# Shaping a nanobody against a helix-turn-helix domain-containing protein

The target was a helix-turn-helix domain-containing protein, modelled with this sequence: MTTHYRRHHRSPKDELLPLTVVLDELGITRASWYRWRNRGLGPKVHRLPNGHLRVRRSELDSFLREMEES

The starting nanobody, numbered sequentially along its chain, was: EVQLVESGGGLVQPGGSLTLSCAASGSLSSMNLVAWYRQAPGKKRELVAEIILPKLTIYMDSVKGRFTISRDNAKNSVYLQMNSLRAEDTAVYYCAARGRGGDSGGQTHWGQGTLVTVSS

Backbone model:
């Protein structure tokens, strides 16, 4: 890892983030998010039993690093 | 506060080209999403193209291969190169930009629009 602690940083907890937090950190709209998902783009998502989507902190951070490096 | 001003619209013949520009009054580099939308008379505003971060672009199907969105953070500007224009591209074109804040906390900034008319 050449750029950042982010790849190897261990947070106290690898939380499941709600979609609203994910959109805020990406700086995009919900509409743009679903356009991404329809194209197979974006961080890995986890579906809760109630159908709500979550993203792990580590997976969001990894996705952001990949976008910077590509 | 970011303010956006579009320019470059005008009357053009089918098959022609135009470049739209969008100048930002605040820093565009803090905006993770930049986009062009358009609205034809009597129709809903629709996405034309968007950039999410420097490398992720999305185009509506009808403009793929004809239009190119770009951003230049050093010039604090967003561009839309429109080639092979058709009558159906006639609309008011709007620049949009959004930073962090998500659905309820973030704010999308809109320009006032620039008219593109494609007519023989």
């Amino acid at each position: 890892m050449t750029t950042h602690y982010r790849r190897h940083h261990r947070s106290p907890k690898d939380e499941l983030l709600p979609l609203t937090v994910v959109l805020d950190e990406l700086g995009i709209t919900r509409a743009s998010w679903y356009r991404w998902r329809n194209r197979g783009l974006g961080p890995k998502v986890h579906r809760l039993p109630n159908g709500h989507l979550r993203v792990r902190r580590s997976e969001l951070d990894s996705f952001l690093r990949e976008m910077e490096e590509s | 506060e970011v303010q956006l001003v579009e320019s470059g619209g005008g009357l053009v013949q089918p098959g022609g080209s135009l470049t739209l520009s969008c100048a930002a009054s605040g820093s565009l580099s803090s905006m993770n999403l930049v986009a062009w939308y358009r609205q034809a008379p009597g129709k809903k505003r629709e996405l034309v193209a968007e950039i999410i971060l420097p490398k992720l672009t999305i185009y509506m199907d009808s403009v793929k291969g004809r239009f190119t969105i770009s951003r230049d953070n050093a010039k604090n500007s967003v561009y839309l190169q429109m080639n092979s224009l058709r009558a159906e591209d006639t609309a008011v074109y709007y620049c949009a930009a959004r930073g962090r804040g998500g659905d309820s906390g973030g704010q999308t900034h809109w320009g006032q629009g620039t008219l593109v008319t494609v007519s023989s």

Every structure and binding outcome described here was computed rather than measured.

## The binder's CDR2 and CDR3

The first round tried E50S in CDR2, which scored below the starting design. Neither version could be placed on the target with confidence, so no contacts could account for the drop. The starting design remained the template, the best sequence so far and the base for the next substitution.

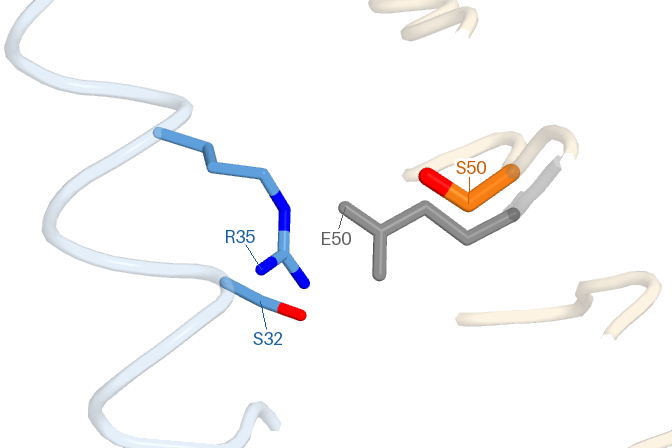
E50S is shown with the old side chain in gray, the new one in orange, and target Ser32 and Arg35 in blue. Here and below, any dashes link polar atoms that lie close in one sampled model; the discussion ignores those that don't recur across predictions.

Round two paired I52V in CDR2 with D103Y in CDR3 and scored about level with the template. One substitution trimmed a hydrophobic side chain and the other exchanged an acid for an aromatic ring, but the binding mode stayed uncertain and neither was kept.

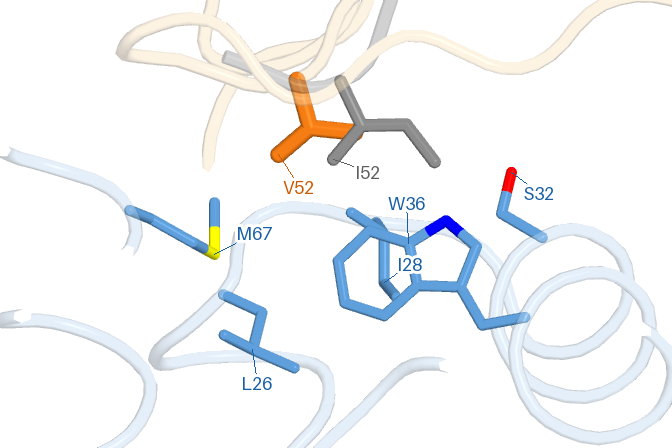
I52V is shown with target Leu26, Ile28, Ser32, Trp36 and Met67.

Combining I52D with G99Q gave a poorer predicted binder. A charge in place of the binder's Ile52 may have been unwelcome, or CDR3 may have missed the flexibility of Gly99. With two changes and no dependable complex, the cause stayed open.

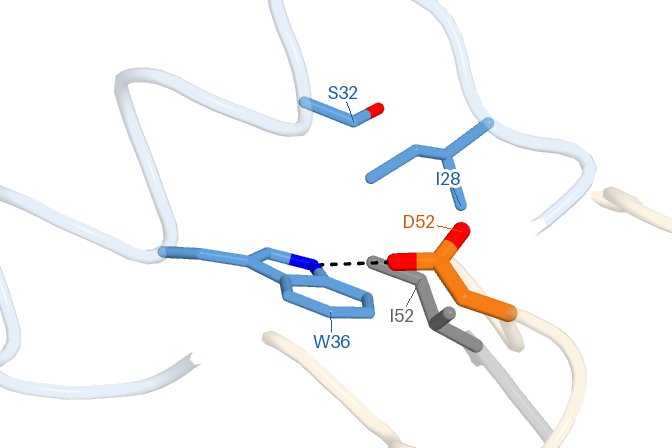
I52D is shown with target Ile28, Ser32 and Trp36.

D103S, in round four, made no real difference and was set aside. Removing this negative charge from CDR3 left the nanobody's placement unresolved.

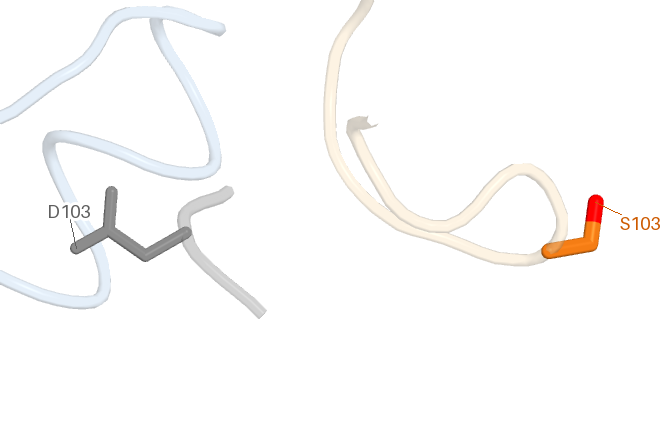
D103S is shown with the old binder laid onto the new pose and no target residue near enough to draw.

Next came L56W in CDR2 with R98G in CDR3, and the pair scored much like the template. There was still no trustworthy interface to inspect, and the two effects could have been small or could have cancelled. Neither was carried forward.

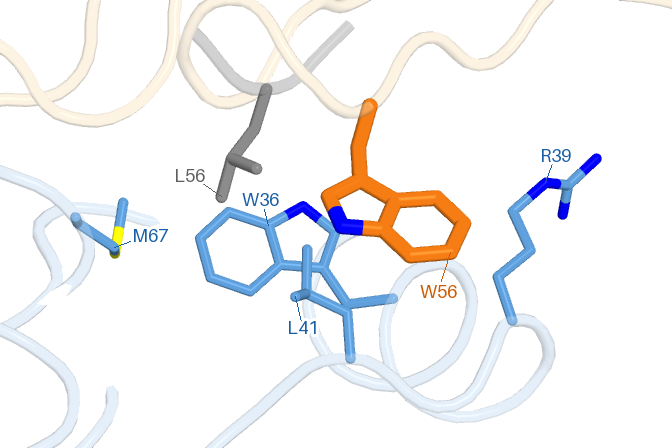
L56W is shown with target Trp36, Arg39, Leu41 and Met67.

G102Y was neither a better nor a poorer predicted binder. The added ring in CDR3 did not settle the nanobody on a site, and the template kept its glycine.

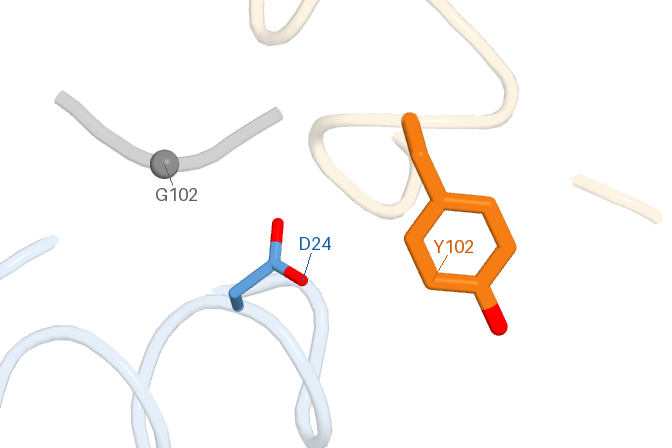
G102Y is shown near target Asp24, with the old binder superposed on the new pose.

Round seven tested E50Y, which scored below the template. A large neutral ring had replaced the binder's acid, but both models were too uncertain to say what it touched.

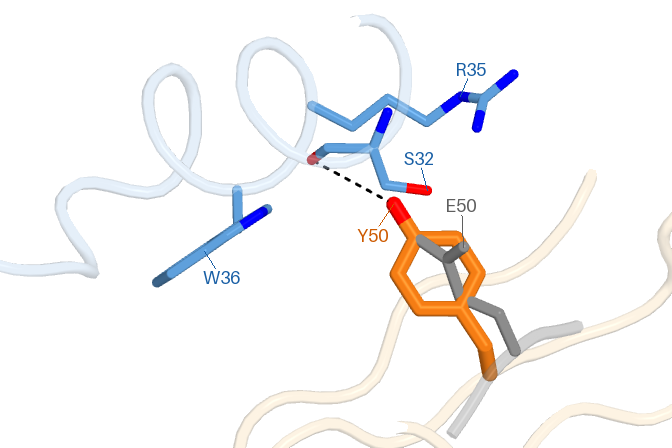
E50Y is shown with target Ser32, Arg35 and Trp36.

With E50I, the result was again a poorer predicted binder, and again there were no reliable contacts to read. Small polar, aromatic and aliphatic replacements had all fallen short, suggesting that the glutamate itself mattered. The template was still the starting sequence.

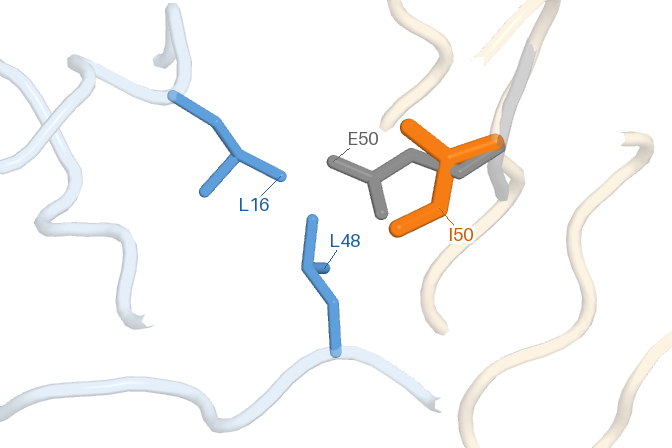
E50I is shown with target Leu16 and Leu48, the old binder laid onto the new pose.

## CDR1, CDR2 and the target from Leu26 to Arg35

Round nine introduced N32R in CDR1, which scored above the template and replaced it. The nanobody now had a credible position, with its Arg32 lying against target Leu26 and Gly27, where a helix runs out into a loop. Arginine's long side chain offers packing surface, and its positive tip suits the exposed carbonyls at a helix's C-terminal end. Either feature may have helped to anchor the complex.

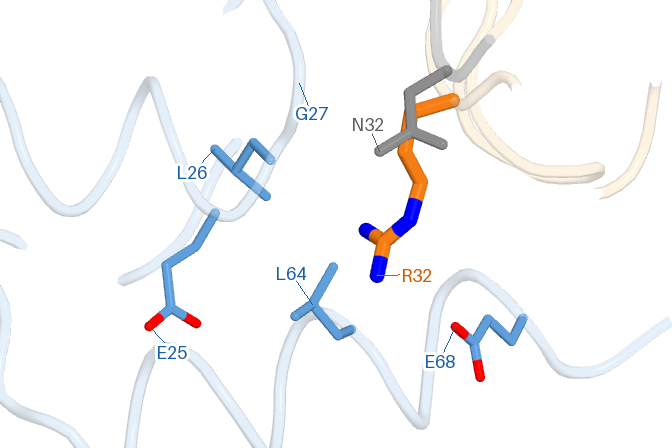
N32R is shown with target Glu25, Leu26, Gly27, Leu64 and Glu68.

On this template, E50D gave a poorer predicted binder and was dropped. The binder's Glu50 had been hydrogen bonding to target Ser32 and forming a salt bridge with target Arg35, whereas with aspartate the whole placement became uncertain again. Aspartate keeps the charge but is one methylene shorter. Taken with the serine, tyrosine and isoleucine results, this suggested that the position needed both a carboxylate and the reach to deliver it.

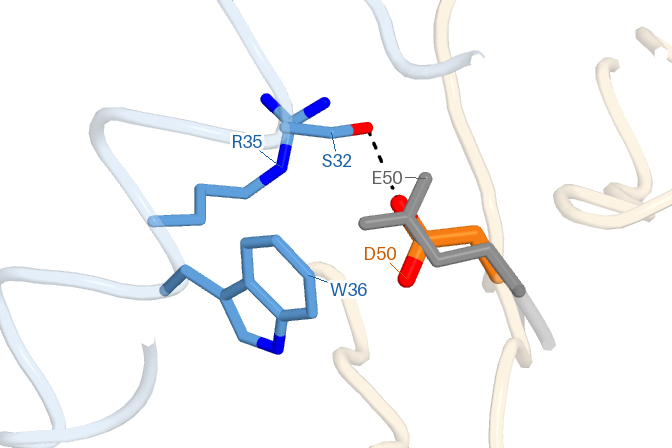
E50D is shown with target Ser32, Arg35 and Trp36.

L33Y in CDR1 scored on a par with the template. Leucine and tyrosine both rested against target Ile28, so the larger ring and its hydroxyl had found no new partner. The binder retained Leu33.

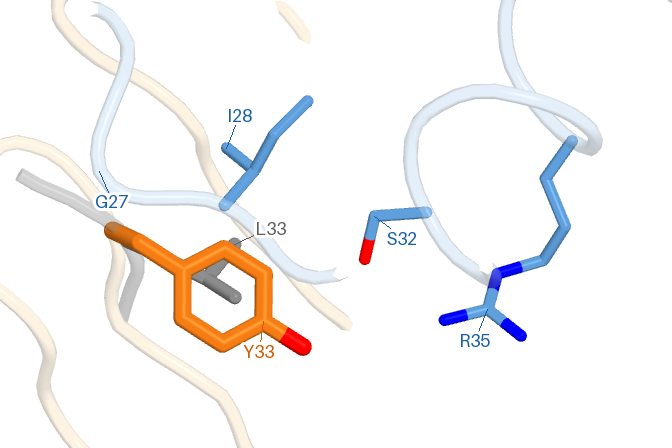
L33Y is shown with target Gly27, Ile28, Ser32 and Arg35.

## CDR2 and the surface around target Trp36

Round twelve, L56F, left predicted binding essentially unchanged. The binder's Leu56 had touched target Trp36 and Leu41, and phenylalanine met the same residues. Either hydrophobic side chain apparently covered this patch adequately, and leucine stayed.

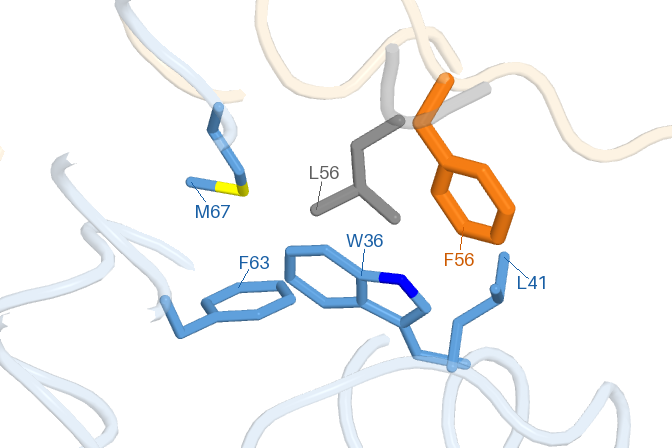
L56F is shown with target Trp36, Leu41, Phe63 and Met67.

I52F produced a far better predicted binder and became the template. The binder's Ile52 had reached only target Trp36, while Phe52 nestled among target Leu26, Ile28, Trp36, Phe63, Leu64 and Met67. These residues are spread along the sequence but gathered into one hydrophobic surface in the model, which the broad ring probably filled as isoleucine could not. That reading also fit the lack of any gain in the rounds containing valine or aspartate here.

The rest of the interface adjusted too. The binder's Glu50 gained a hydrogen bond to target Trp36, its Pro54 met target Glu68, and its Leu56 reached target Met67. Binder Arg32 gave up its contact with target Leu26, and binder Lys64 no longer sat near target Arg39, which may have eased a repulsion between positive charges.

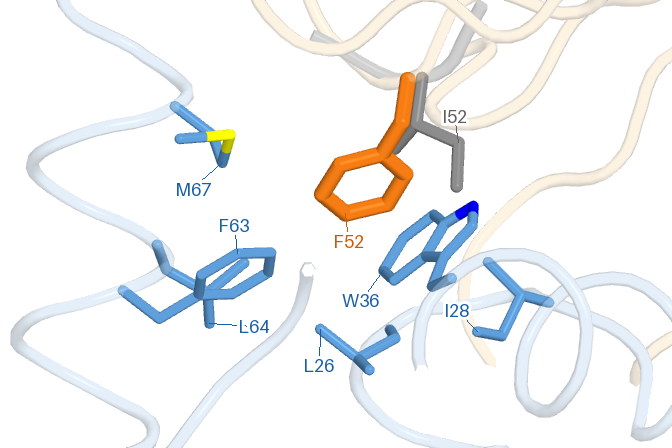
I52F is shown with target Leu26, Ile28, Trp36, Phe63, Leu64 and Met67.

## CDR2 and the target's C-terminal helix

Round fourteen combined P54R and I58V, scoring above the template, and both were carried forward. The binder's Pro54 had simply leaned on target Glu68. Arg54 kept that contact, hydrogen bonded to the backbone of Glu68, and made a backbone-to-backbone hydrogen bond with target Met67. Proline lacks an amide hydrogen and restricts the chain, so its removal may have mattered as much as the arrival of arginine.

At binder position 58, isoleucine had touched target Trp36 and Arg39, whereas valine lay against target Arg35 and Arg39. The new hydrogen bonds offered a plausible explanation for the gain, but neither substitution was tested alone, so the credit belonged to the pair.

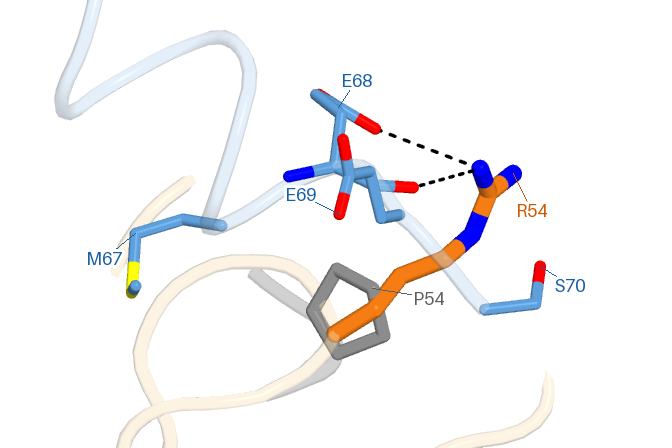
P54R is shown with target Met67, Glu68, Glu69 and Ser70.

L56A scored far below the template and was discarded. By now the binder's Leu56 spanned target Trp36, Leu41, Phe63 and Met67, of which alanine could reach only Leu41. Binder Lys64 also returned to the vicinity of the like-charged target Arg39. Since phenylalanine had been tolerated earlier, as had tryptophan alongside R98G, position 56 seemed to need hydrophobic bulk more than one exact shape.

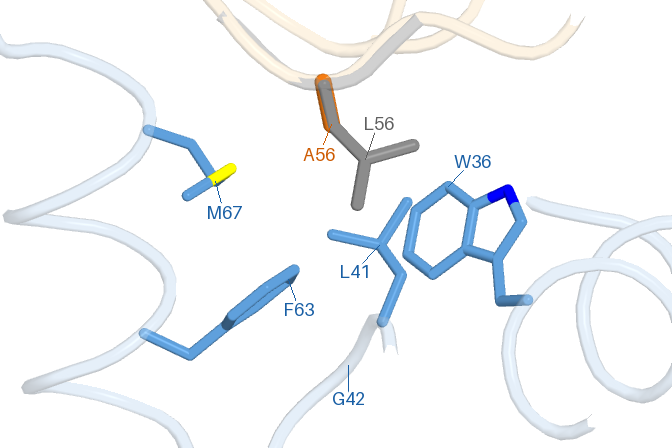
L56A is shown with target Trp36, Leu41, Gly42, Phe63 and Met67.

F52S together with R100H made a far poorer predicted binder, and the template stood. The binder's Phe52 had occupied the hydrophobic cluster around target Trp36 and Phe63, and its Arg100 had lain against target Glu25, but the variant could no longer be placed reliably. Trading the ring for a small polar group was a likely cause, given what I52F had done alone, although this round could not separate it from the loss of the arginine.

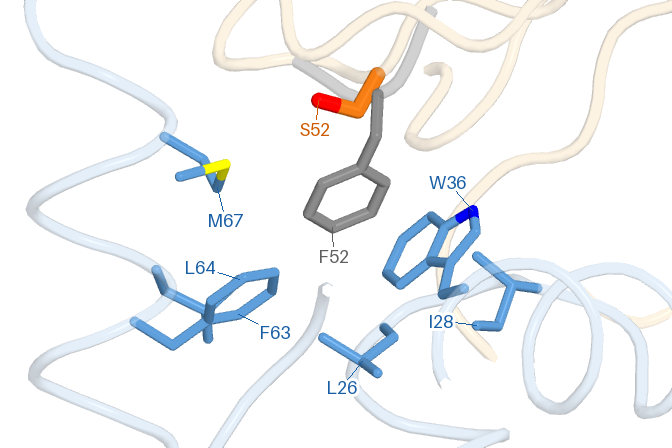
F52S is shown with target Leu26, Ile28, Trp36, Phe63, Leu64 and Met67, the variant laid onto the earlier design's pose.

## The interface as a whole

The best design came from round fourteen and carried N32R, I52F, P54R and I58V. It scored far above the starting nanobody, and its interface was predicted with confidence.

Its sequence was: EVQLVESGGGLVQPGGSLTLSCAASGSLSSMRLVAWYRQAPGKKRELVAEIFLRKLTVYMDSVKGRFTISRDNAKNSVYLQMNSLRAEDTAVYYCAARGRGGDSGGQTHWGQGTLVTVSS

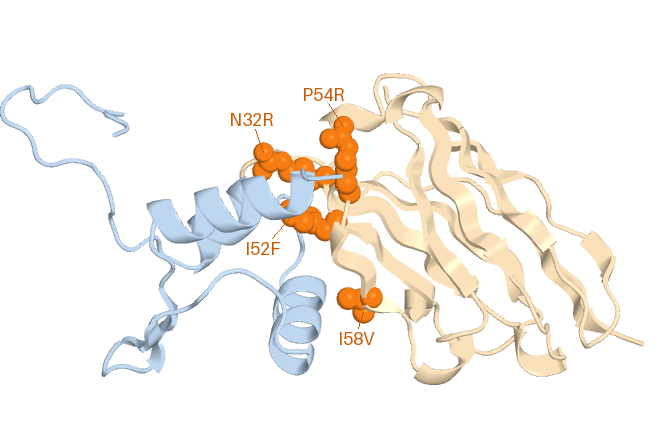
The final complex is shown with the target in pale blue, the binder in pale orange, and the side chains that differ from the start as orange spheres.

Above all, the predictions favored a binder that covered the target's hydrophobic surface around Trp36, Phe63 and Met67 with CDR2. That meant an aromatic ring at binder position 52 and a hydrophobic side chain of at least leucine's size at 56. Beside this core they favored glutamate at 50, long enough to pair with target Arg35 and hydrogen bond to target Ser32 and Trp36.

At the rim, the favored design engaged the target's backbone near its helix ends. Binder Arg32 finished with a hydrogen bond to the backbone of target Glu25, while binder Arg54, introduced with Val58, bonded to the backbone of target Met67 and Glu68. In CDR3, Arg98 and Gly101 bonded to the backbone of target Gly27 and Asp24 respectively, and in CDR2, Lys55 formed a salt bridge with target Glu69, though no round isolated these contributions.

Extra aromatic bulk at binder positions 33 and 102 brought no predicted benefit where it was tried. The predictions argued against shortening or neutralizing the binder's Glu50, against cutting its Leu56 down to a small residue, and, on the evidence of paired substitutions, against a small polar or charged side chain at position 52.